# Reading a nanobody's interface with an anti-sigma factor antagonist

The nanobody covers a mostly helical surface of an anti-sigma factor antagonist from a Bacillota bacterium, where hydrophobic side chains lie beside positively charged ones. All structures and outcomes here are computed rather than measured, with each effect inferred by comparing predicted interfaces.

Target sequence: MEQQFKVLDDVLLVSLTGELDLHTSKPMKDSIDNYLKENPKIKNILMDLEYVDFIDSTGLVVIIGRYRAIQERGGKLIFVKASPRVKRLLEISGVERIASFVDSTNEALLKLGRDSSGR

Starting nanobody: QVQLVESGGGLVQTGGSLRLSCAASGRTFSIFGMGWFRQAPGKEREFVSSIIEIVPLTFYANSVKGRFTISRDNAKNTVYLQMNSLKAEDTAVYYCAASEEDSVEYSSPGVYDYWGQGTQVTVSS

Here is the predicted structure of the unmutated complex.
Amino acid sequence: MEQQFKVLDDVLLVSLTGELDLHTSKPMKDSIDNYLKENPKIKNILMDLEYVDFIDSTGLVVIIGRYRAIQERGGKLIFVKASPRVKRLLEISGVERIASFVDSTNEALLKLGRDSSGR
Amino acid sequence: QVQLVESGGGLVQTGGSLRLSCAASGRTFSIFGMGWFRQAPGKEREFVSSIIEIVPLTFYANSVKGRFTISRDNAKNTVYLQMNSLKAEDTAVYYCAASEEDSVEYSSPGVYDYWGQGTQVTVSS
């Protein structure tokens, strides 16, 4: 399981590869929480799910908990490039009520009212 | 602080039904999840079911799947456990629990911050 994090102004980009389960979800939780603590300006989380194969119940709990953390800051949770299988799993779990699904990072930034051209 | 009060326990015949209620009061906006545990004499407290507040994601112990249903009434800050097809092994004190933080160990009693006093459920043959 690879996890990569990048701060872009008020956005934390989380890129994940592999499975979100009991073993991998806790390190992800701890990393995101540390970034939020050390970067008070972060309001939004973009989760790139392109290479995520599976999410179990522990992964769902961690995702929902991170949404609560950024909601307290007035921010949004956006999933990027979720496969049809993973998107359906998140929709059945009810997560679509708290997060948006987009096909690219640029589309996610547009939903946040941001523009790489300097507008 | 959060206070939890269970109700709805009692004596019921095998195959019967009961509905437990857990009313939450105090700083209920701080609750991440709520759940039910049970403890029979001589046994450890065991997980029955839980529900997350923000998203109605529910979890069940294998022993109760298909027979018990957890639900929530946000307007009343109340969680319910509908128990159908009751068996003698369901006899226990049922405890309501609430947690403020998310935890992947939602079936562990140790991750819950608040507990009710318990309500007795007795299933007779």

Numbering runs sequentially along each chain rather than following an antibody scheme. At the start, the binder's CDR1 loop lays Phe32 across target Val61, Ile64, Gly65 and Arg68. CDR2 adds hydrophobic contacts around target Ile64, while CDR3 reaches target Leu22 and Thr58 and pairs its Asp102 with target Arg66.

Each round changes the parent sequence, meaning the best design so far.

## Round 1

Would you keep the Phe32→Ile, Val55→Met variant or drop it?

Result: Drop it; predicted binding suffers. Of Phe32's target partners, Ile32 retains only Arg68, suggesting that it cannot replace the broad ring. Met55 adds target Val95 and a backbone hydrogen bond to target Arg97. However, binder Glu100 loses its backbone bond to target Arg68, and binder Asp102 approaches the like-charged target Asp33.

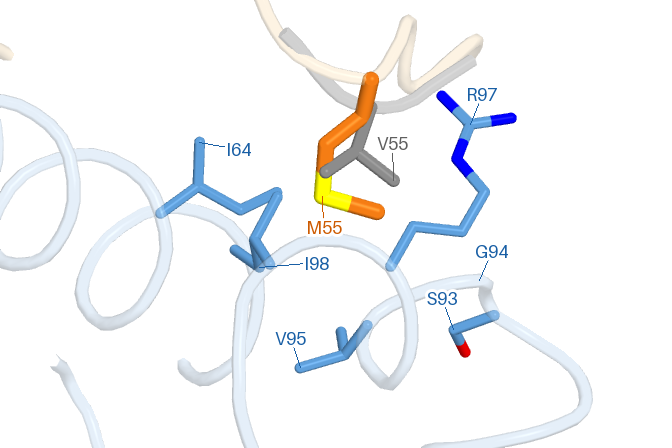
Val55→Met near target Ile64, Val95 and Arg97, with the old side chain gray, the new one orange and target residues blue. The close-ups each come from a single predicted structure, whose polar contacts are dashed; the text follows the consensus of the predictions, so the two can differ.

## Round 2

Would you expect Ser30→Trp, Ile52→Lys and Val104→Trp to destabilise the complex?

Result: Yes, it is predicted to be severely destabilised, and the binder has no reliable placement. In the parent, Ser30 grazes target Arg68, Ile52 touches target Ile64, and Val104 meets target Leu22 and Thr58. A charge beside Ile64 or crowding by either tryptophan could be responsible.

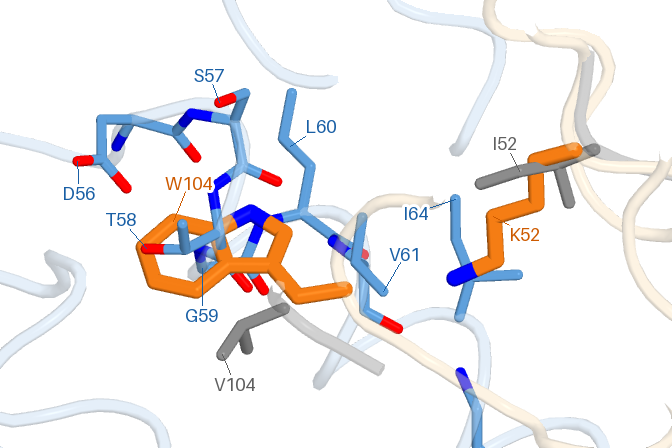
Val104→Trp and Ile52→Lys laid onto the parent's pose, with target Thr58, Val61 and Ile64.

## Round 3

If Ser30→Gln and Ile31→Gln were made, would binding suffer?

Result: No, it is expected to hold steady, and the parent stays. Both CDR1 positions only brush target Arg68 before and after, so they probably have room for flexible polar side chains.

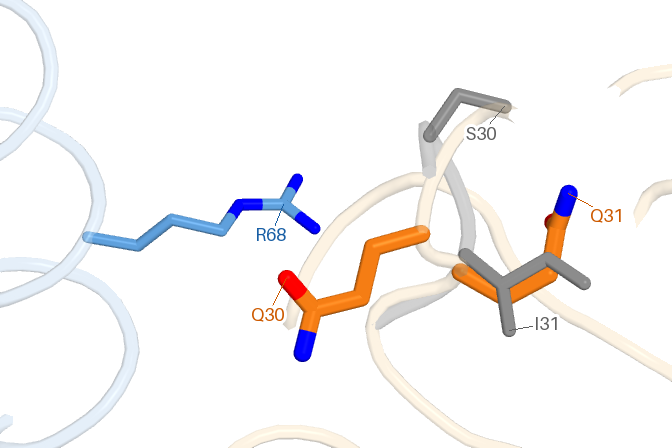
Ser30→Gln and Ile31→Gln beside target Arg68.

## Round 4

How would you describe the impact of Ile52→Trp and Glu100→Arg on binding?

Result: Strongly negative in the prediction, which yields no trustworthy complex. Tryptophan may be too large for Ile52's place against target Ile64. Glu100 bonds to target Arg68 through the backbone, and an arginine here would bring like charges together. Either could matter.

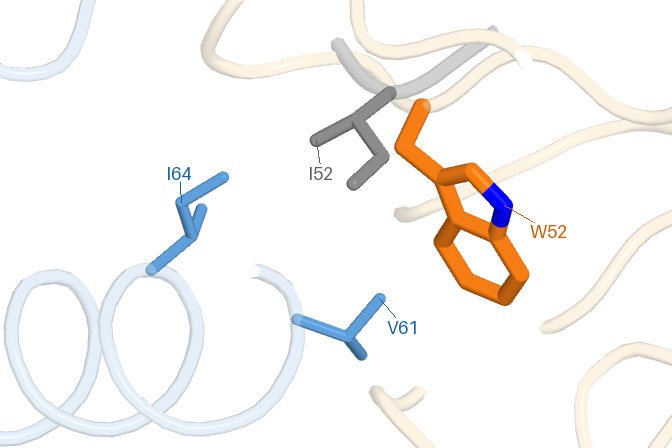
Ile52→Trp with target Val61 and Ile64.

## Round 5

In which direction do Ser30→Arg, Phe32→Tyr and Ser103→Thr push binding?

Result: Sharply downward in the model, with the binder's position unresolved. Ser30 and Ser103 merely skim target Arg68 and Val61, respectively, whereas Phe32 is central. Tyrosine's hydroxyl may fit poorly against that largely nonpolar helix face, though the three changes cannot be separated.

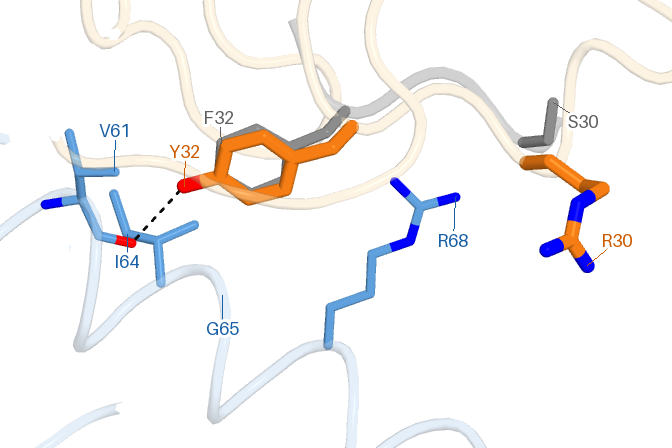
Phe32→Tyr and Ser30→Arg with target Val61, Ile64, Gly65 and Arg68.

## Round 6

If the parent sequence acquired Leu57→Ile and Val104→Ile, which way would binding move?

Result: Probably nowhere; predicted binding stays flat and neither change is kept. Binder residue 57 holds on to target Leu60 and trades target Ser93 for Ile64. Ile104 meets target Leu22 and Thr58 as valine does. These similar hydrophobic shapes seem tolerated, although binder Tyr106 loses its hydrogen bond to target Ser57.

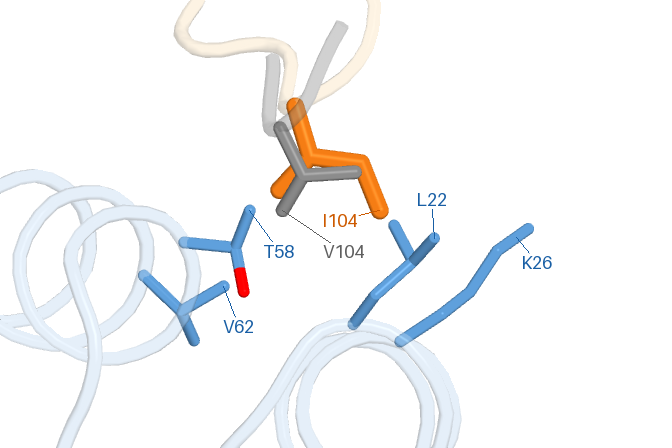
Val104→Ile among target Leu22, Lys26, Thr58 and Val62.

## Round 7

Would you keep the Phe29→Thr, Phe32→Glu, Val55→Leu variant or drop it?

Result: Drop it; predicted binding suffers badly, and no dependable arrangement emerges. Phe29 has no lasting target contact, and leucine preserves Val55's hydrophobic character beside target Ile64, Gly94 and Ile98. Glu32 is the likeliest cause, since it puts a charge where a ring covers target Val61 and Ile64.

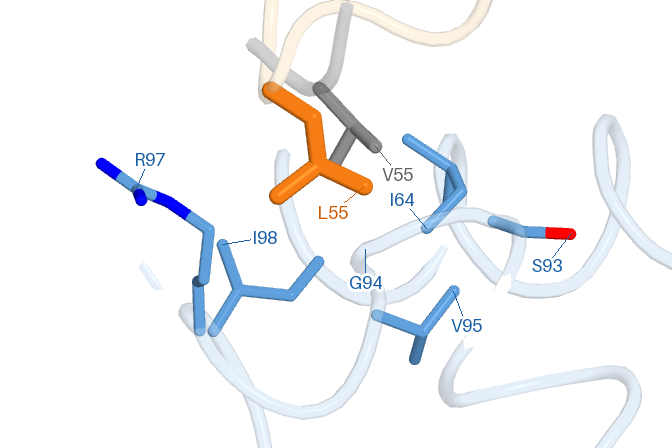
Val55→Leu near target Ile64, Gly94 and Ile98.

## Round 8

Would you expect Phe32→Tyr and Asp102→Asn to destabilise the complex?

Result: Yes, greatly, according to the model, which cannot dock the variant convincingly. Asp102 lies against target Gly65 and forms a salt bridge with target Arg66, which neutral asparagine cannot do. Tyr32 also appears in round 5, however, so the missing charge may not be the cause.

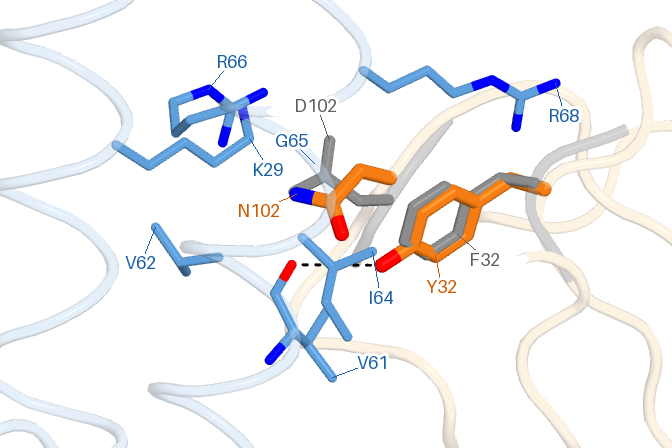
Asp102→Asn and Phe32→Tyr with target Val61, Ile64, Arg66 and Arg68.

## Round 9

If Phe29→Ser and Glu100→Leu were made, would binding suffer?

Result: No, predicted binding actually improves, and both changes enter the parent sequence. Residue 29 makes no consistent target contact in either form. Leu100 retains the backbone hydrogen bond to target Arg68, so that bond evidently needs no acidic side chain. The contacts do not explain the gain.

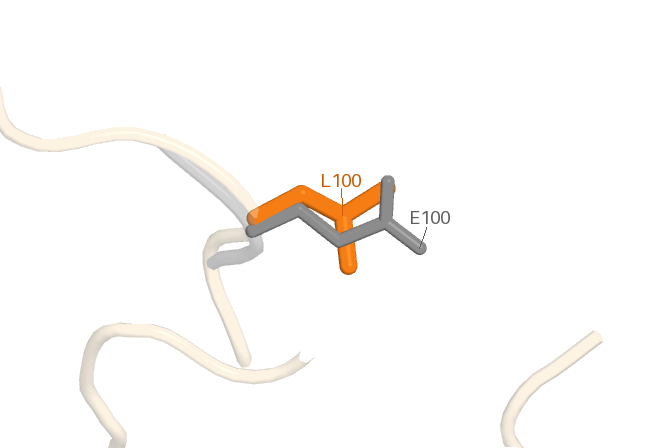
Glu100→Leu, with no target residue close enough to be drawn.

## Round 10

How would you describe the impact of Gly33→Ala, Val104→Ile and Tyr106→Met on binding?

Result: Positive in the prediction, so all three are carried forward. In this parent, Val104 touches target Leu22, Lys26 and Thr58, and the larger Ile104 also reaches target Ser25. Met106 keeps tyrosine's contact with target Val61 but gives up the hydrogen bond to target Ser57. Ala33, like the glycine, makes no regular target contact, though it may stiffen CDR1. Binder Ile52 loosens against target Ile64.

No single change earns the credit, especially as Ile104 is also part of the neutral pair in round 6.

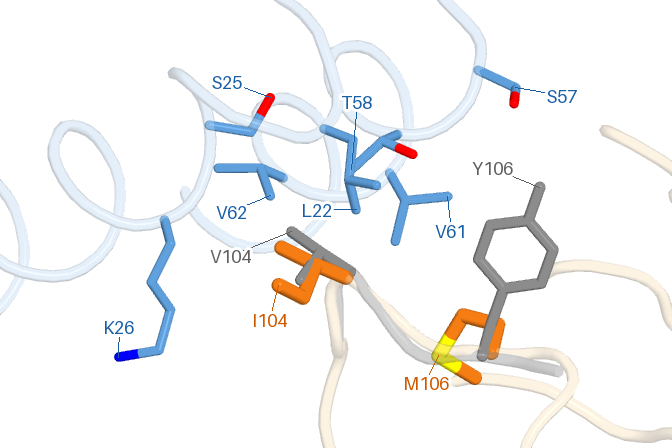
Val104→Ile and Tyr106→Met with target Leu22, Ser25, Lys26, Ser57 and Val61.

## Round 11

In which direction do Ile52→Asn and Glu53→Trp push binding?

Result: Nowhere; computed binding stays put, as does the parent. Asn52 rests against target Ile64, which Ile52 now only grazes, so this position apparently accepts a compact polar group. Residue 53 does not engage the target in either form, which may be why its added bulk is tolerated.

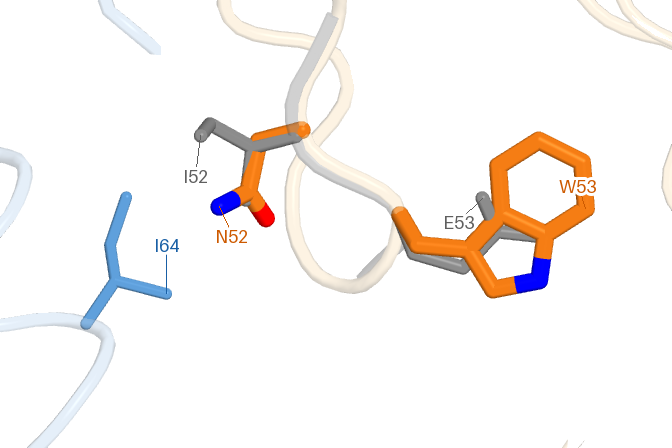
Ile52→Asn and Glu53→Trp with target Ile64.

## Round 12

If the parent sequence acquired Ile52→Asn and Gly110→Glu, which way would binding move?

Result: Probably nowhere; the prediction is level and the parent is retained. Asn52 again firms up the contact with target Ile64, while CDR3 residue 110 stays out of the interface. Binder Ile31 loses a backbone hydrogen bond that it makes to target Arg68 in this parent.

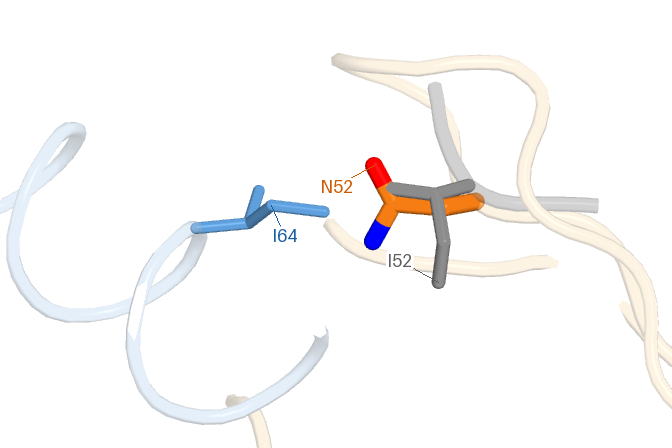
Ile52→Asn next to target Ile64.

## Round 13

Would you keep the Ser29→Trp, Phe32→Asn variant or drop it?

Result: Drop it; expected binding falls steeply, and the model finds no credible fit. Ser29 sits at the fringe of target Arg68, where tryptophan adds considerable bulk. The stronger suspect is Asn32, which is probably too small and polar to cover target Val61, Ile64 and Gly65 as phenylalanine does.

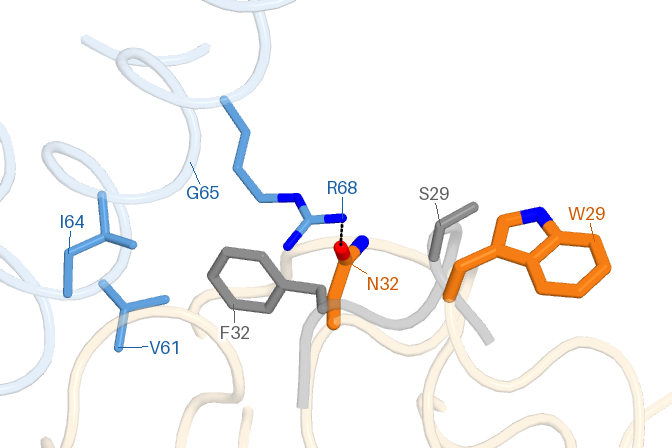
Phe32→Asn and Ser29→Trp with target Val61, Ile64, Gly65 and Arg68.

## Round 14

Would you expect Ile31→Lys and Ile52→Ser to destabilise the complex?

Result: Yes, the predicted loss is large, and the binding arrangement becomes uncertain. Lys31 brings positive charge to a position whose backbone bonds to target Arg68. Ser52 shrinks a side chain already at the limit of reaching target Ile64. Since asparagine is tolerated there, polarity alone is an unlikely explanation.

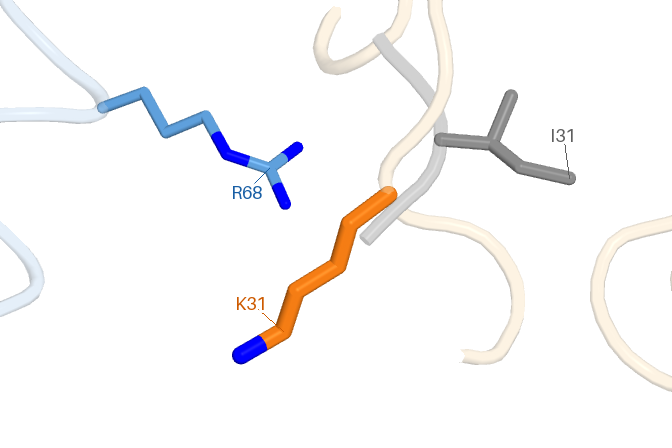
Ile31→Lys beside target Arg68.

## Round 15

If Ser30→Arg and Ser103→Val were made, would binding suffer?

Result: Yes, modelled binding weakens, so neither is kept. Arg30 preserves serine's backbone hydrogen bond to target Arg68, and residue 103 still only skims target Val61. Elsewhere, binder Ile31 loses its bond to target Arg68 and binder Ile104 leaves target Leu22. Repulsion between the arginines or a shift in CDR3 could contribute.

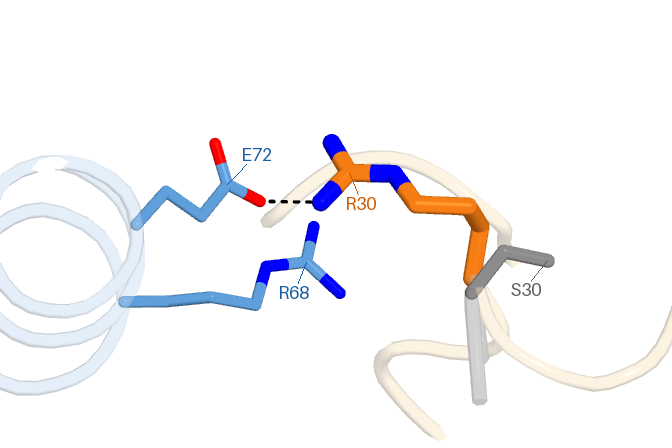
Ser30→Arg with target Arg68 and Glu72.

## Round 16

How would you describe the impact of Ile31→Ser and Val55→Leu on binding?

Result: Negative in the model, and the parent stands. Ser31 maintains the backbone bond to target Arg68. Leu55 keeps target Ile64 and Gly94 but exchanges Ile98 for Val95 and Arg97, while binder Met106 loses target Val61. Compact valine may suit this site better, although neither longer replacement, leucine or methionine, is tested alone.

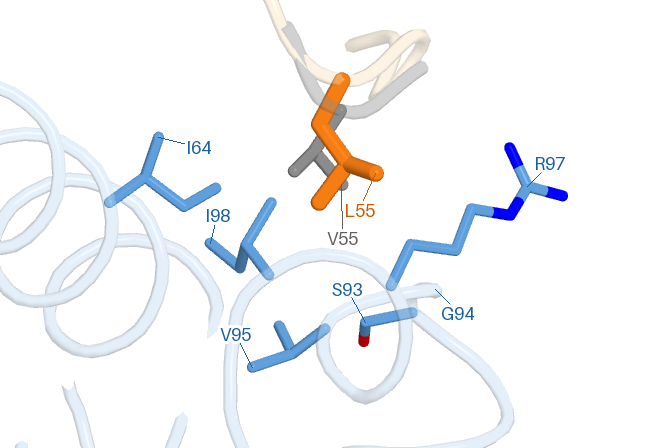
Val55→Leu among target Ile64, Gly94, Val95, Arg97 and Ile98.

## Round 17

In which direction do Phe32→Asp and Ile54→Ser push binding?

Result: Far downward, by prediction, with no well-defined complex. Phe32 covers the target helix from Val61 to Arg68, and Ile54 leans on target Ile64 and Tyr67. Two small polar replacements probably remove too much hydrophobic cover around Ile64, whatever attraction aspartate might have for Arg68.

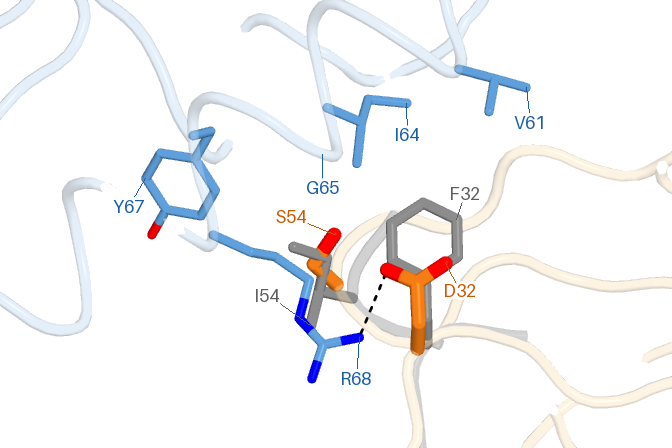
Phe32→Asp and Ile54→Ser with target Val61, Ile64, Tyr67 and Arg68.

## Round 18

If the parent sequence acquired Ile52→Asn and Ser99→Ala, which way would binding move?

Result: Upward, the model predicts, and both changes are kept. Asn52 once more sits closer to target Ile64 than isoleucine does. Residue 99 has no persistent target contact before or after. Because Asn52 brings no gain with its partners in rounds 11 and 12, Ala99 may help indirectly by shaping CDR3, but the contacts do not establish this.

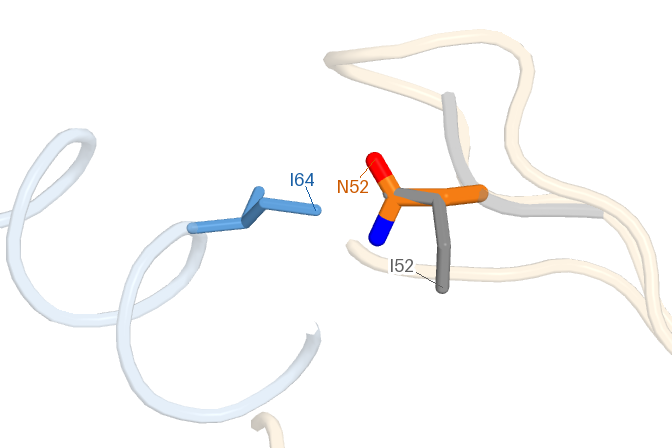
Ile52→Asn against target Ile64.

## What this target wants from a binder

The best design overall comes from round 18: QVQLVESGGGLVQTGGSLRLSCAASGRTSSIFAMGWFRQAPGKEREFVSSINEIVPLTFYANSVKGRFTISRDNAKNTVYLQMNSLKAEDTAVYYCAAALEDSIEMSSPGVYDYWGQGTQVTVSS

It carries Phe29→Ser, Gly33→Ala, Ile52→Asn, Ser99→Ala, Glu100→Leu, Val104→Ile and Tyr106→Met. Its interface is modelled with confidence, and its predicted binding is far better than that of the starting nanobody.

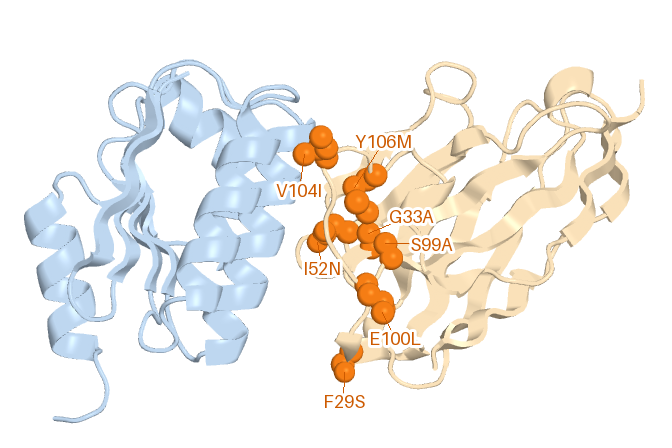
The whole final complex, with the target pale blue, the binder pale orange and side chains that differ from the start as orange spheres.

The predictions favor phenylalanine at binder position 32, spanning target Val61, Ile64, Gly65 and Arg68. Every variant replacing it fares worse, even with tyrosine, although each also carries other changes.

Around it, they favor hydrophobic cover from CDR2: Ile54 on target Ile64, Tyr67 and Arg68; Val55 on target Ile64, Gly94 and Ile98; Leu57 on target Leu60 and Ser93; and Phe59 on target Ser57 and Val61. Position 52 appears to suit a medium-sized, uncharged side chain such as asparagine or isoleucine.

In CDR3, the favored design keeps acidic Asp102 opposite target Arg66, branched hydrophobic Ile104 against target Leu22, Ser25, Lys26 and Thr58, and flexible nonpolar Met106 on target Val61. Binder Ser30 and Leu100 hold target Arg68 through backbone hydrogen bonds.

With the caution that all changes are tested in combinations, the predictions argue against new positive charge near target Arg68, tryptophan at binder position 52 or 104, longer side chains at 55, and stripping hydrophobic cover from target Val61 and Ile64.